The target is pyrimidine/purine nucleoside phosphorylase from Nocardia farcinica.

Target sequence: MSKFENVSVAKKANVYFDGACVSHSIEFPDGTAKSVGVILPATLTFGTTAPEVMELVEGHCRVTLPGADAPVTFRGGESFEVPADSEFTIEVLETVHYVCHYG

Starting antibody Fv, with VH and VL each numbered sequentially: VH: EVQLVQSGAEVKKPGSSVKVSCKASGGRLYLYGFSWVRQAPGQGLEWMGVILDFNGDTDYAQKFQGRVTITADESTSTAYMELSSLRSEDTAVYYCARLNVTLFARDILYWGQGTLVTVSS VL: NFMLTQPHSVSESPGKTVTISCTRSSGKSKIRLVQWYQQRPGSAPTTVIYRDSYRASGVPDRFSGSIDSSSNSASLTISGLKTEDEADYYCQSEDVIDGVWVFGGGTKLTVL

Structure prediction before any mutation:
């Protein structure tokens, strides 16, 4: 899907790692929330409390979850899930455009 | 394991200010922040504000706008909450809470032990 | 923003099940992403449930959280009640658009 409709958008951005990752929070009328953002070429580590799903709209990266033997490559059109109480490391090779889903 | 240690109890006069510190140690956090929550005697939890110490972003409860200032020192993993123009109704236990900041949300993982601030003449 | 309303108190006998409700005031959006905290007398709060239904580390599986969108409410359910469950329980949610956090008024759980 190329767009979300009927959402509220937070004007203040979420800025991580000195600008390497930037997103805006959005909220649907049913109370569902997501973040929409970009990650520039970098290697960054993010944690989770509850599970999160990273949907890649565009880009190219390698992702490592704890306990994994090797990173897994992802490109635009693909998604990956991060378990609760976990983390992932993302090596961005070409700017990632993402939607982060909870749940 | 993460440990949050807050500064000691304070007794203040009306009209003065108080600055409570909260130092985090131990554990691993990739992106973090601090939330400040107070509890008056016999009352519920009341949110005051939050800081994301990696970028300095703050959000404050409307009730405390203009009286509260939350700051952080990333190099020492310490947050501070300063409340000015104190009144007797500001007598409360002040809690800091350590946040895990994810790509989606800001979740409280750990709570500090609390700091009693008593405002009396 | 919005308000979260909890019953002032609930009570139930050991071994039984209790449910604590948390109802969001009406507005532009429905209740979502509710955290639950337990506070025993004289102690700091501790997190019990993250984001509606995920138990924090070390929390027994007799604690569960749920959302009912039709009533615009969240629930904390405690089964097999034990005397050590006697505490105050708070729900909390964030307005992610405005960055504002809202706590419910708290519920005193008595285990008789």

All structures here are modeled, so read every effect on binding as a prediction rather than a measurement.

In round 1, where VL K28N+K30N is made, predicted affinity is preserved. In CDR-L1, VL K28 only grazes target P29, and asparagine remains just as peripheral. VL N30 rests against target D30 as the lysine did and adds a backbone hydrogen bond to target P29. The two positive charges appear dispensable as a pair, and the starting design remains the current lead.

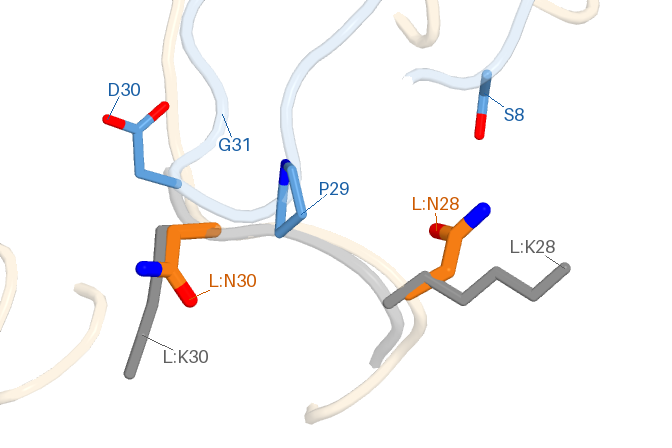
VL K28N+K30N is shown near target S8, P29 and D30, with old side chains gray, new ones orange and target residues blue. Throughout, dashed lines are the polar contacts of just the one model drawn; a bond that most other predictions lack is treated as absent in the text.

Round 2 brings VL Y50S, and the binder is expected to bind the target as before. This framework tyrosine lies against target T49, which serine scarcely reaches. The ring's contact seems to contribute little here, and the substitution is not kept.

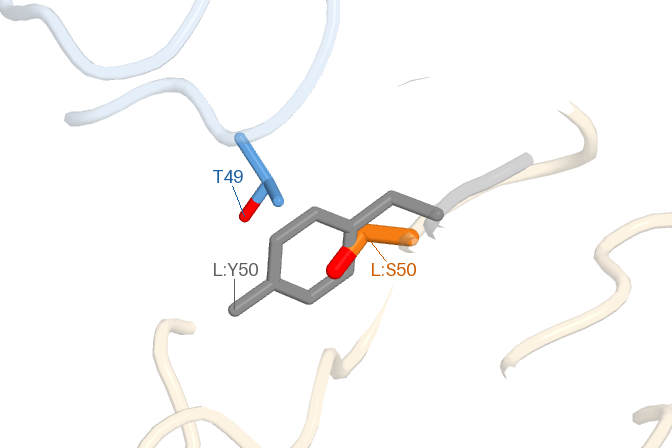
VL Y50S is shown beside target T49.

Round 3 assesses VL S29T, and the computed verdict is slightly beneficial. The CDR-L1 serine hydrogen-bonds to target E27, whereas threonine nestles against target E27 and P29. Next door, VL K30 gains a backbone hydrogen bond to target P29. The extra methyl group may fit this surface a little more closely, and the variant becomes the current lead.

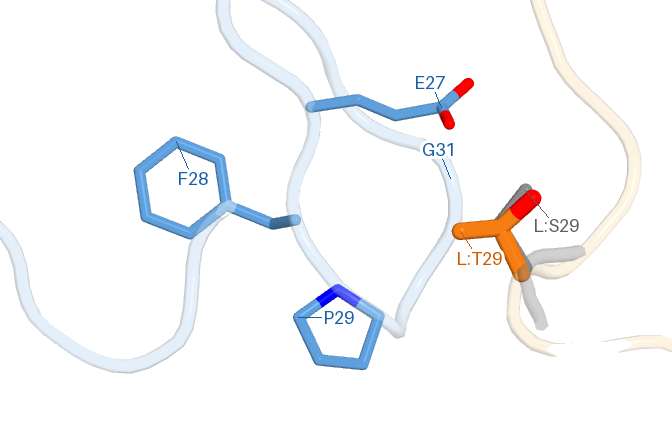
VL S29T is shown with target E27, F28 and P29.

In round 4, VL T29W is predicted to make the binder far inferior to the current lead. Tryptophan keeps the contacts with target E27 and P29 and adds target F28, but in CDR-H3, VH T102, L103 and F104 lose target G47, F88 and K34, respectively. Making room for the bulky indole may shift the whole Fv. Threonine stays.

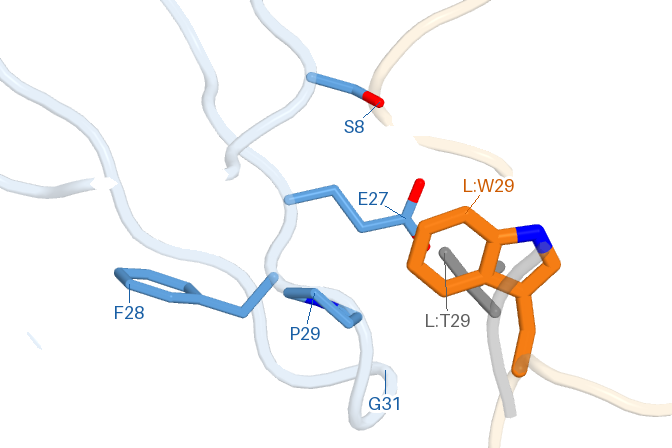
VL T29W is shown with target S8, E27, F28 and P29.

In round 5, VH V101T leaves the binder's modeled hold looser than the current lead's. This CDR-H3 valine only brushes target Y16, and threonine has no lasting contact at all. Nearby, VH L103 loses target F88, and VH N100 loses its hydrogen bond to target T49. Valine and threonine are similar in shape, so the added polarity may be what unsettles the loop. Valine is retained.

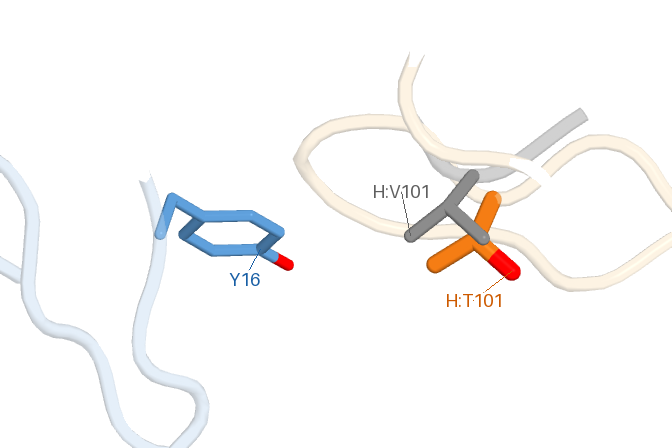
VH V101T is shown beside target Y16.

With VH N100E + VL T29S in round 6, predicted affinity holds about level. In CDR-H3, VH N100 hydrogen-bonds to target T49 and the backbone of target T48, while glutamate simply leans on T49. The restored VL serine trades its packing for a hydrogen bond to target E27. VH F104 gains contacts as CDR-H2 loses some, so opposing effects may cancel. The pair is not carried forward.

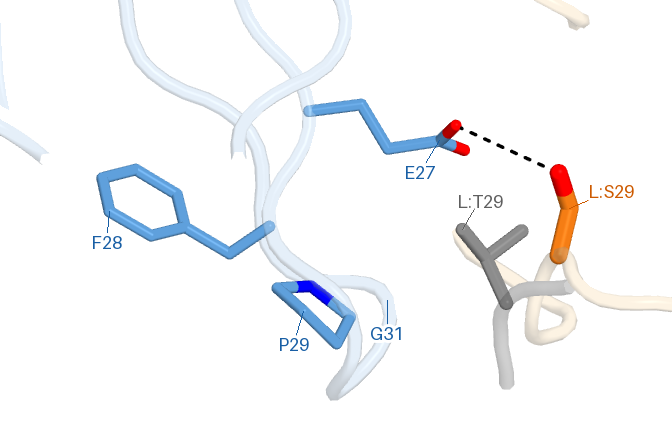
VL T29S is shown with target E27, F28 and P29.

Carrying VH L31F in round 7, the binder is predicted to bind less readily. Both side chains at this CDR-H1 position meet target Y16, F17 and F46, so their direct partners do not explain the drop. Elsewhere, CDR-H3 loses contacts with target A33 and G47 and a hydrogen bond to target T49. An aromatic patch does not always welcome another ring, and the smaller, more flexible leucine may fit better. It stays.

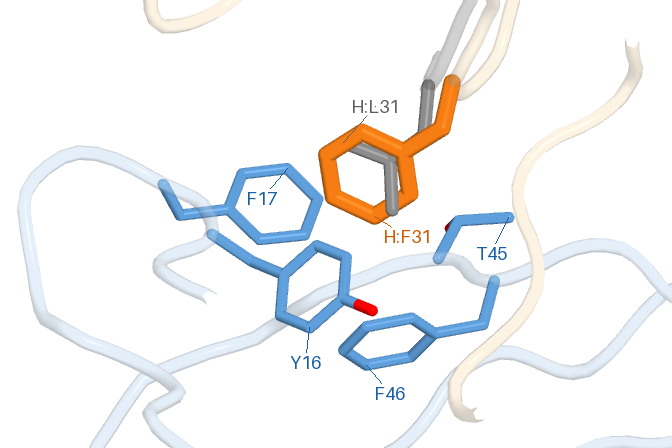
VH L31F is shown among target Y16, F17, T45 and F46.

Round 8 tests VH V101F, and the modeled verdict is strongly detrimental. Phenylalanine presses on target Y16, which valine hardly reached, but the backbone hydrogen bonds from VH T102 to target Y16 and from VH T58 to target K12 disappear. Taken with round 5, this suggests that the position supports the loop best when it is both small and nonpolar. The current lead stands.

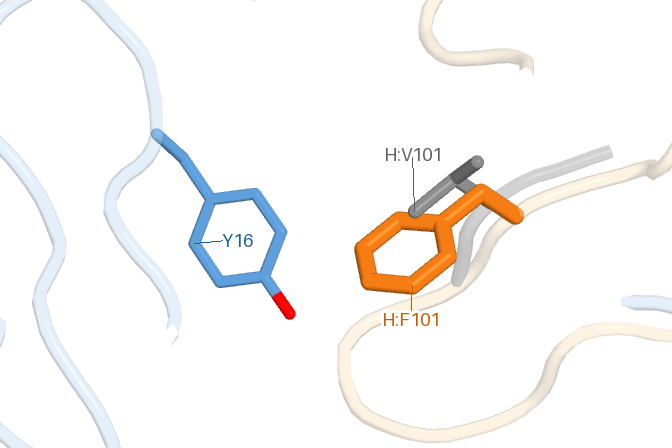
VH V101F is shown beside target Y16.

In round 9, VH F104V makes the binder superior to the current lead in predicted binding. The CDR-H3 phenylalanine contacts target A33, K34 and Y102. Valine gives up target A33, keeps the other two, adds target E52 and C100, and forms a backbone hydrogen bond to target Y102. A smaller hydrophobic side chain plausibly lets the loop settle closer to the target's strands. This variant becomes the current lead.

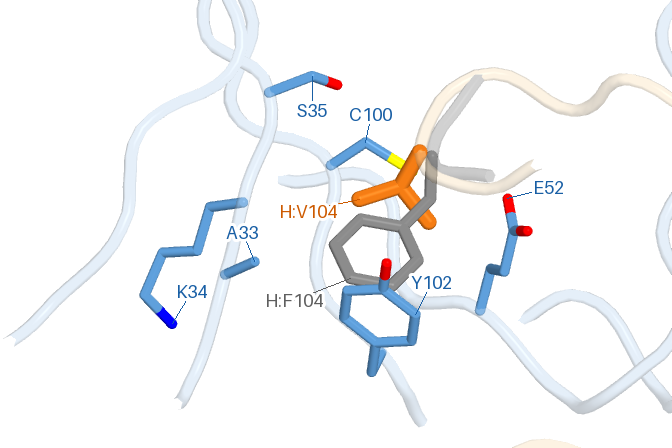
VH F104V is shown among target A33, K34, E52, C100 and Y102.

In round 10, VH L29K+N100E leaves the computed hold slightly tighter. VH position 29, in CDR-H1, has no persistent target contact as either residue. VH E100 again exchanges the asparagine's hydrogen bonds for packing against target T49, while VL R51 gains a hydrogen bond to that threonine and VH T102 settles against target E52. Neither substitution is tested alone, so the small gain belongs to the pair, and both enter the current lead.

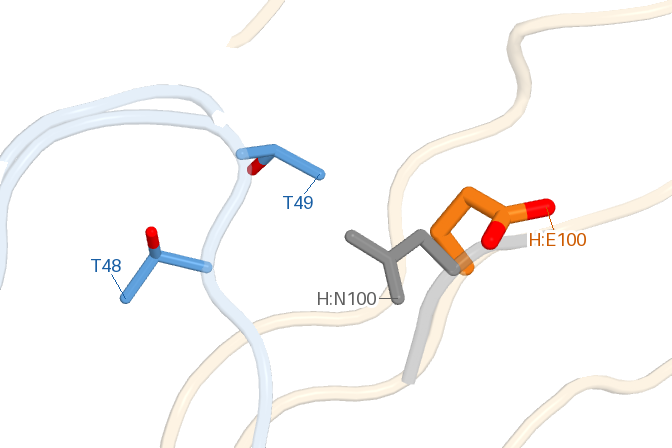
VH N100E is shown with target T48 and T49.

Where VL K30I is made, in round 11, modeled affinity is essentially unchanged. Isoleucine, like lysine, lies against target D30 and shares a backbone hydrogen bond with target P29. A bond between backbones needs no particular side chain, which may explain the tolerance here and in round 1. The current lead keeps its lysine.

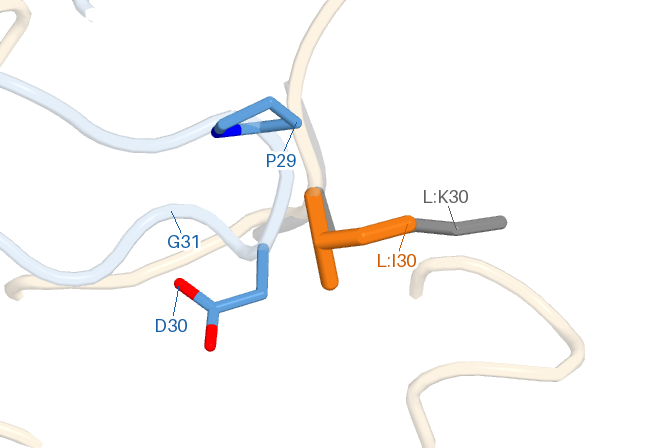
VL K30I is shown with target P29, D30 and G31.

Round 12 introduces VH D107N + VL K28Y, and the binder is expected to engage the target less readily. In CDR-H3, VH N107 keeps the aspartate's hydrogen bond and packing with target T49. VL Y28 reaches further than lysine, hydrogen-bonding to target N6 and resting on target P29. However, VH E100, T102 and V104 lose packing against target T49, E52 and Y102, respectively. Removing the aspartate's charge might disturb CDR-H3, but the tyrosine could equally be responsible. Both are dropped.

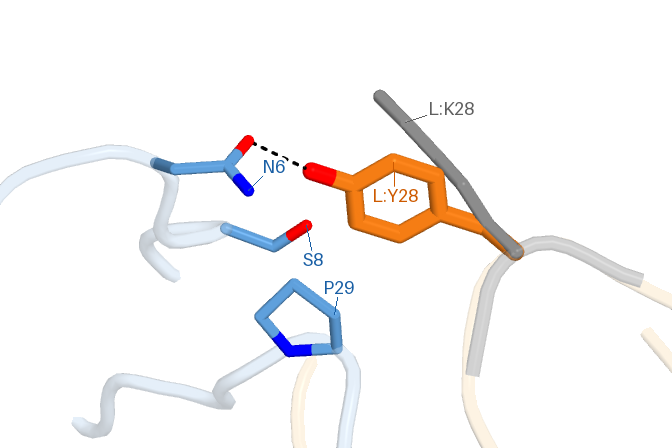
VL K28Y is shown with target N6, S8 and P29.

Round 13 examines VH Y30N, and the predicted effect is inconsequential. The CDR-H1 tyrosine sits against target T45 and hydrogen-bonds to target E87, while asparagine only skims target G47 and E87. Nearby VH R28 gains hydrogen bonds and a salt bridge to target D85, which may compensate. Tyrosine remains.

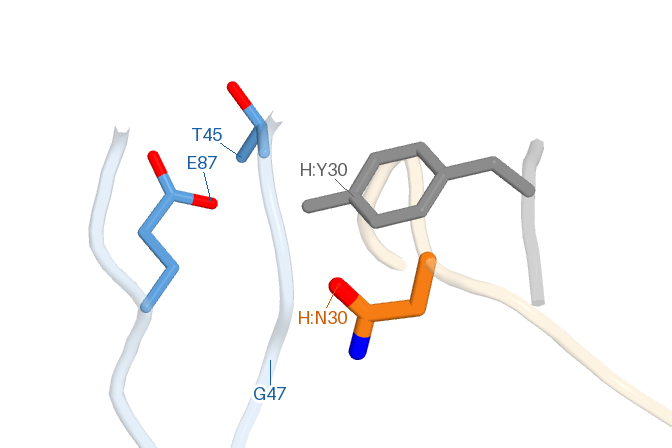
VH Y30N is shown with target T45, G47 and E87.

In round 14, VH L109I puts the binder on par with the current lead in computed binding. Either isomer makes only glancing contact with target T49, so moving the branch point of this CDR-H3 side chain probably changes little at the interface. Leucine is kept.

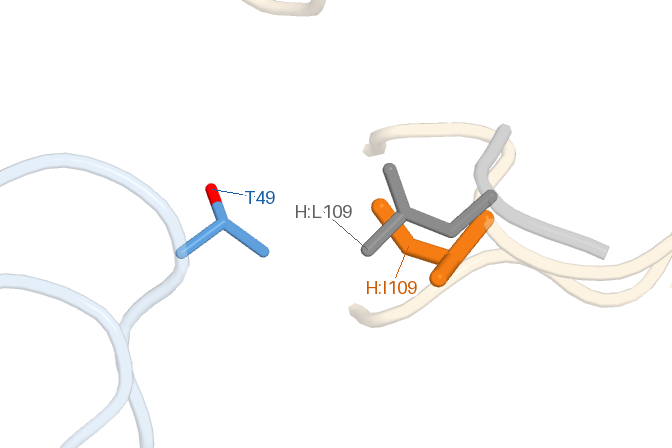
VH L109I is shown beside target T49.

In round 15, VH T58D + VL R32Y loosens the predicted hold on the target. In CDR-H2, VH D58 preserves the backbone hydrogen bond to target K12. In CDR-L1, VL R32 contacts target G31, and tyrosine extends this to target A33 and E27, with a hydrogen bond to the latter. Meanwhile, VH L31 loses target Y16. Both substitutions make the binder more negative, which may suit this acidic target poorly, but their effects cannot be separated. Neither is kept.

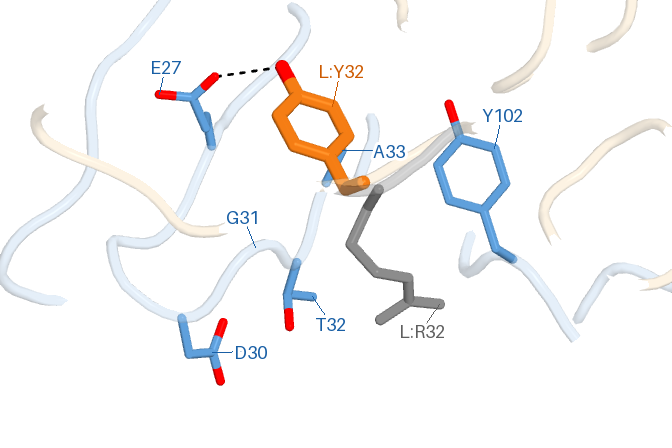
VL R32Y is shown with target E27, G31 and A33.

When VL T29S is made alone in round 16, predicted affinity is maintained. Serine now touches target E27 and P29 as threonine does, and also hydrogen-bonds to that glutamate. Threonine's edge in round 3 therefore looks small and dependent on context. The current lead is unchanged.

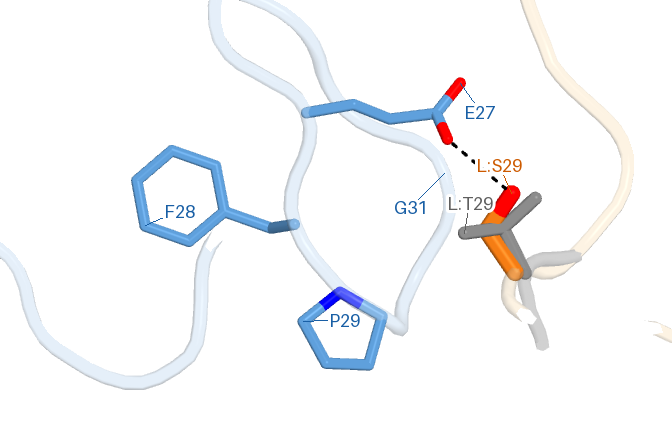
VL T29S is shown near target E27, P29 and G31.

With VL L33I in round 17, the binder is modeled to bind as before. Both side chains at this CDR-L1 position rest against target Y102, and other contacts are unchanged. The ring appears to accept either aliphatic shape, and leucine stays.

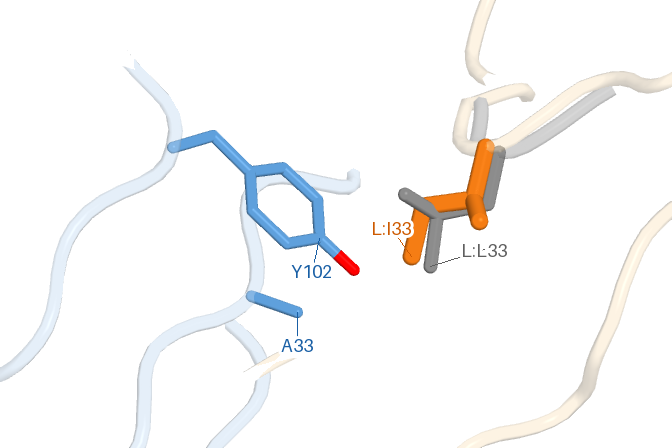
VL L33I is shown with target A33 and Y102.

Round 18 evaluates VL I97H, and the computed verdict is detrimental. The CDR-L3 isoleucine spans target S8, V9, A10, I26 and E27. Histidine keeps only target S8 and V9, adding a hydrogen bond to the latter's backbone. That bond apparently cannot repay the packing lost when a flat, polar ring replaces a branched hydrocarbon. Isoleucine is retained.

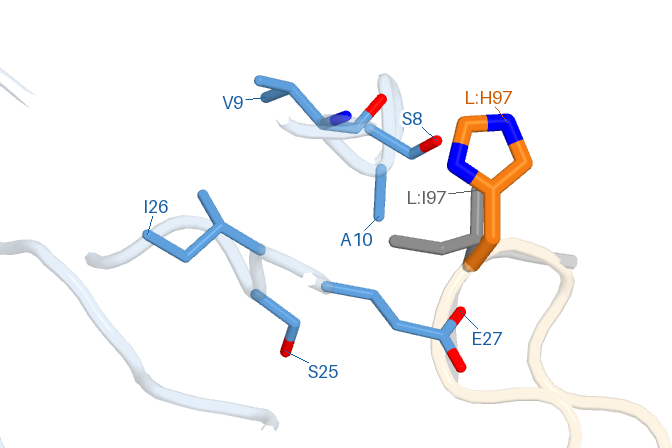
VL I97H is shown among target S8, V9, A10, I26 and E27.

The best design overall is the lead from round 10, carrying VH L29K+N100E+F104V and VL S29T. It is predicted to bind far better than the starting design, and its interface is modeled with confidence.

Final sequence: VH: EVQLVQSGAEVKKPGSSVKVSCKASGGRKYLYGFSWVRQAPGQGLEWMGVILDFNGDTDYAQKFQGRVTITADESTSTAYMELSSLRSEDTAVYYCARLEVTLVARDILYWGQGTLVTVSS VL: NFMLTQPHSVSESPGKTVTISCTRSSGKTKIRLVQWYQQRPGSAPTTVIYRDSYRASGVPDRFSGSIDSSSNSASLTISGLKTEDEADYYCQSEDVIDGVWVFGGGTKLTVL

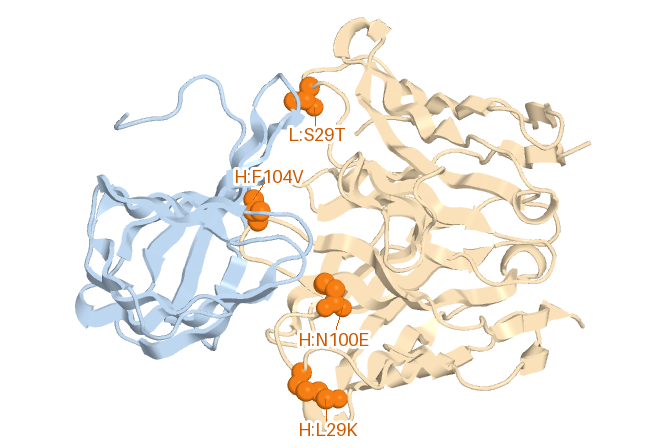
The whole final complex is shown with the target pale blue, the binder pale orange and the side chains that differ from the start as orange spheres.

Against this target, the predictions favor a compact, largely hydrophobic CDR-H3 tip. VH L103 lies among target Y16, F46, M54, F88 and C100, while VH T102 hydrogen-bonds to target Y16 and E52. Neither is varied, so their importance is inferred from contacts. On either side, valine is preferred to phenylalanine at VH 104, and to both threonine and phenylalanine at VH 101. Aliphatic side chains are also favored at VH 31, where leucine meets target Y16, F17 and F46, and at VL 97, where isoleucine bridges target S8 to A10 and I26.

Around this core, the models favor a small residue, threonine or serine, at VL 29 beside target E27 and P29, and accept leucine or isoleucine at VL 33. The best design also keeps untested salt bridges from VH D59 to target K12 and from VL R51 to target E52, and places VH E100 and D107 against target T49. VH 30, VH 109, VL 30 and VL 50 tolerate the substitutions tried.

The predictions disfavor bulky rings at VH 31, VH 101, VH 104 and VL 29, polar replacements at VH 101 and VL 97, and the pairs VH D107N + VL K28Y and VH T58D + VL R32Y. Extra contact at one position can come with weaker predicted binding, so judge each side chain by how the rest of the interface, especially CDR-H3, settles around it.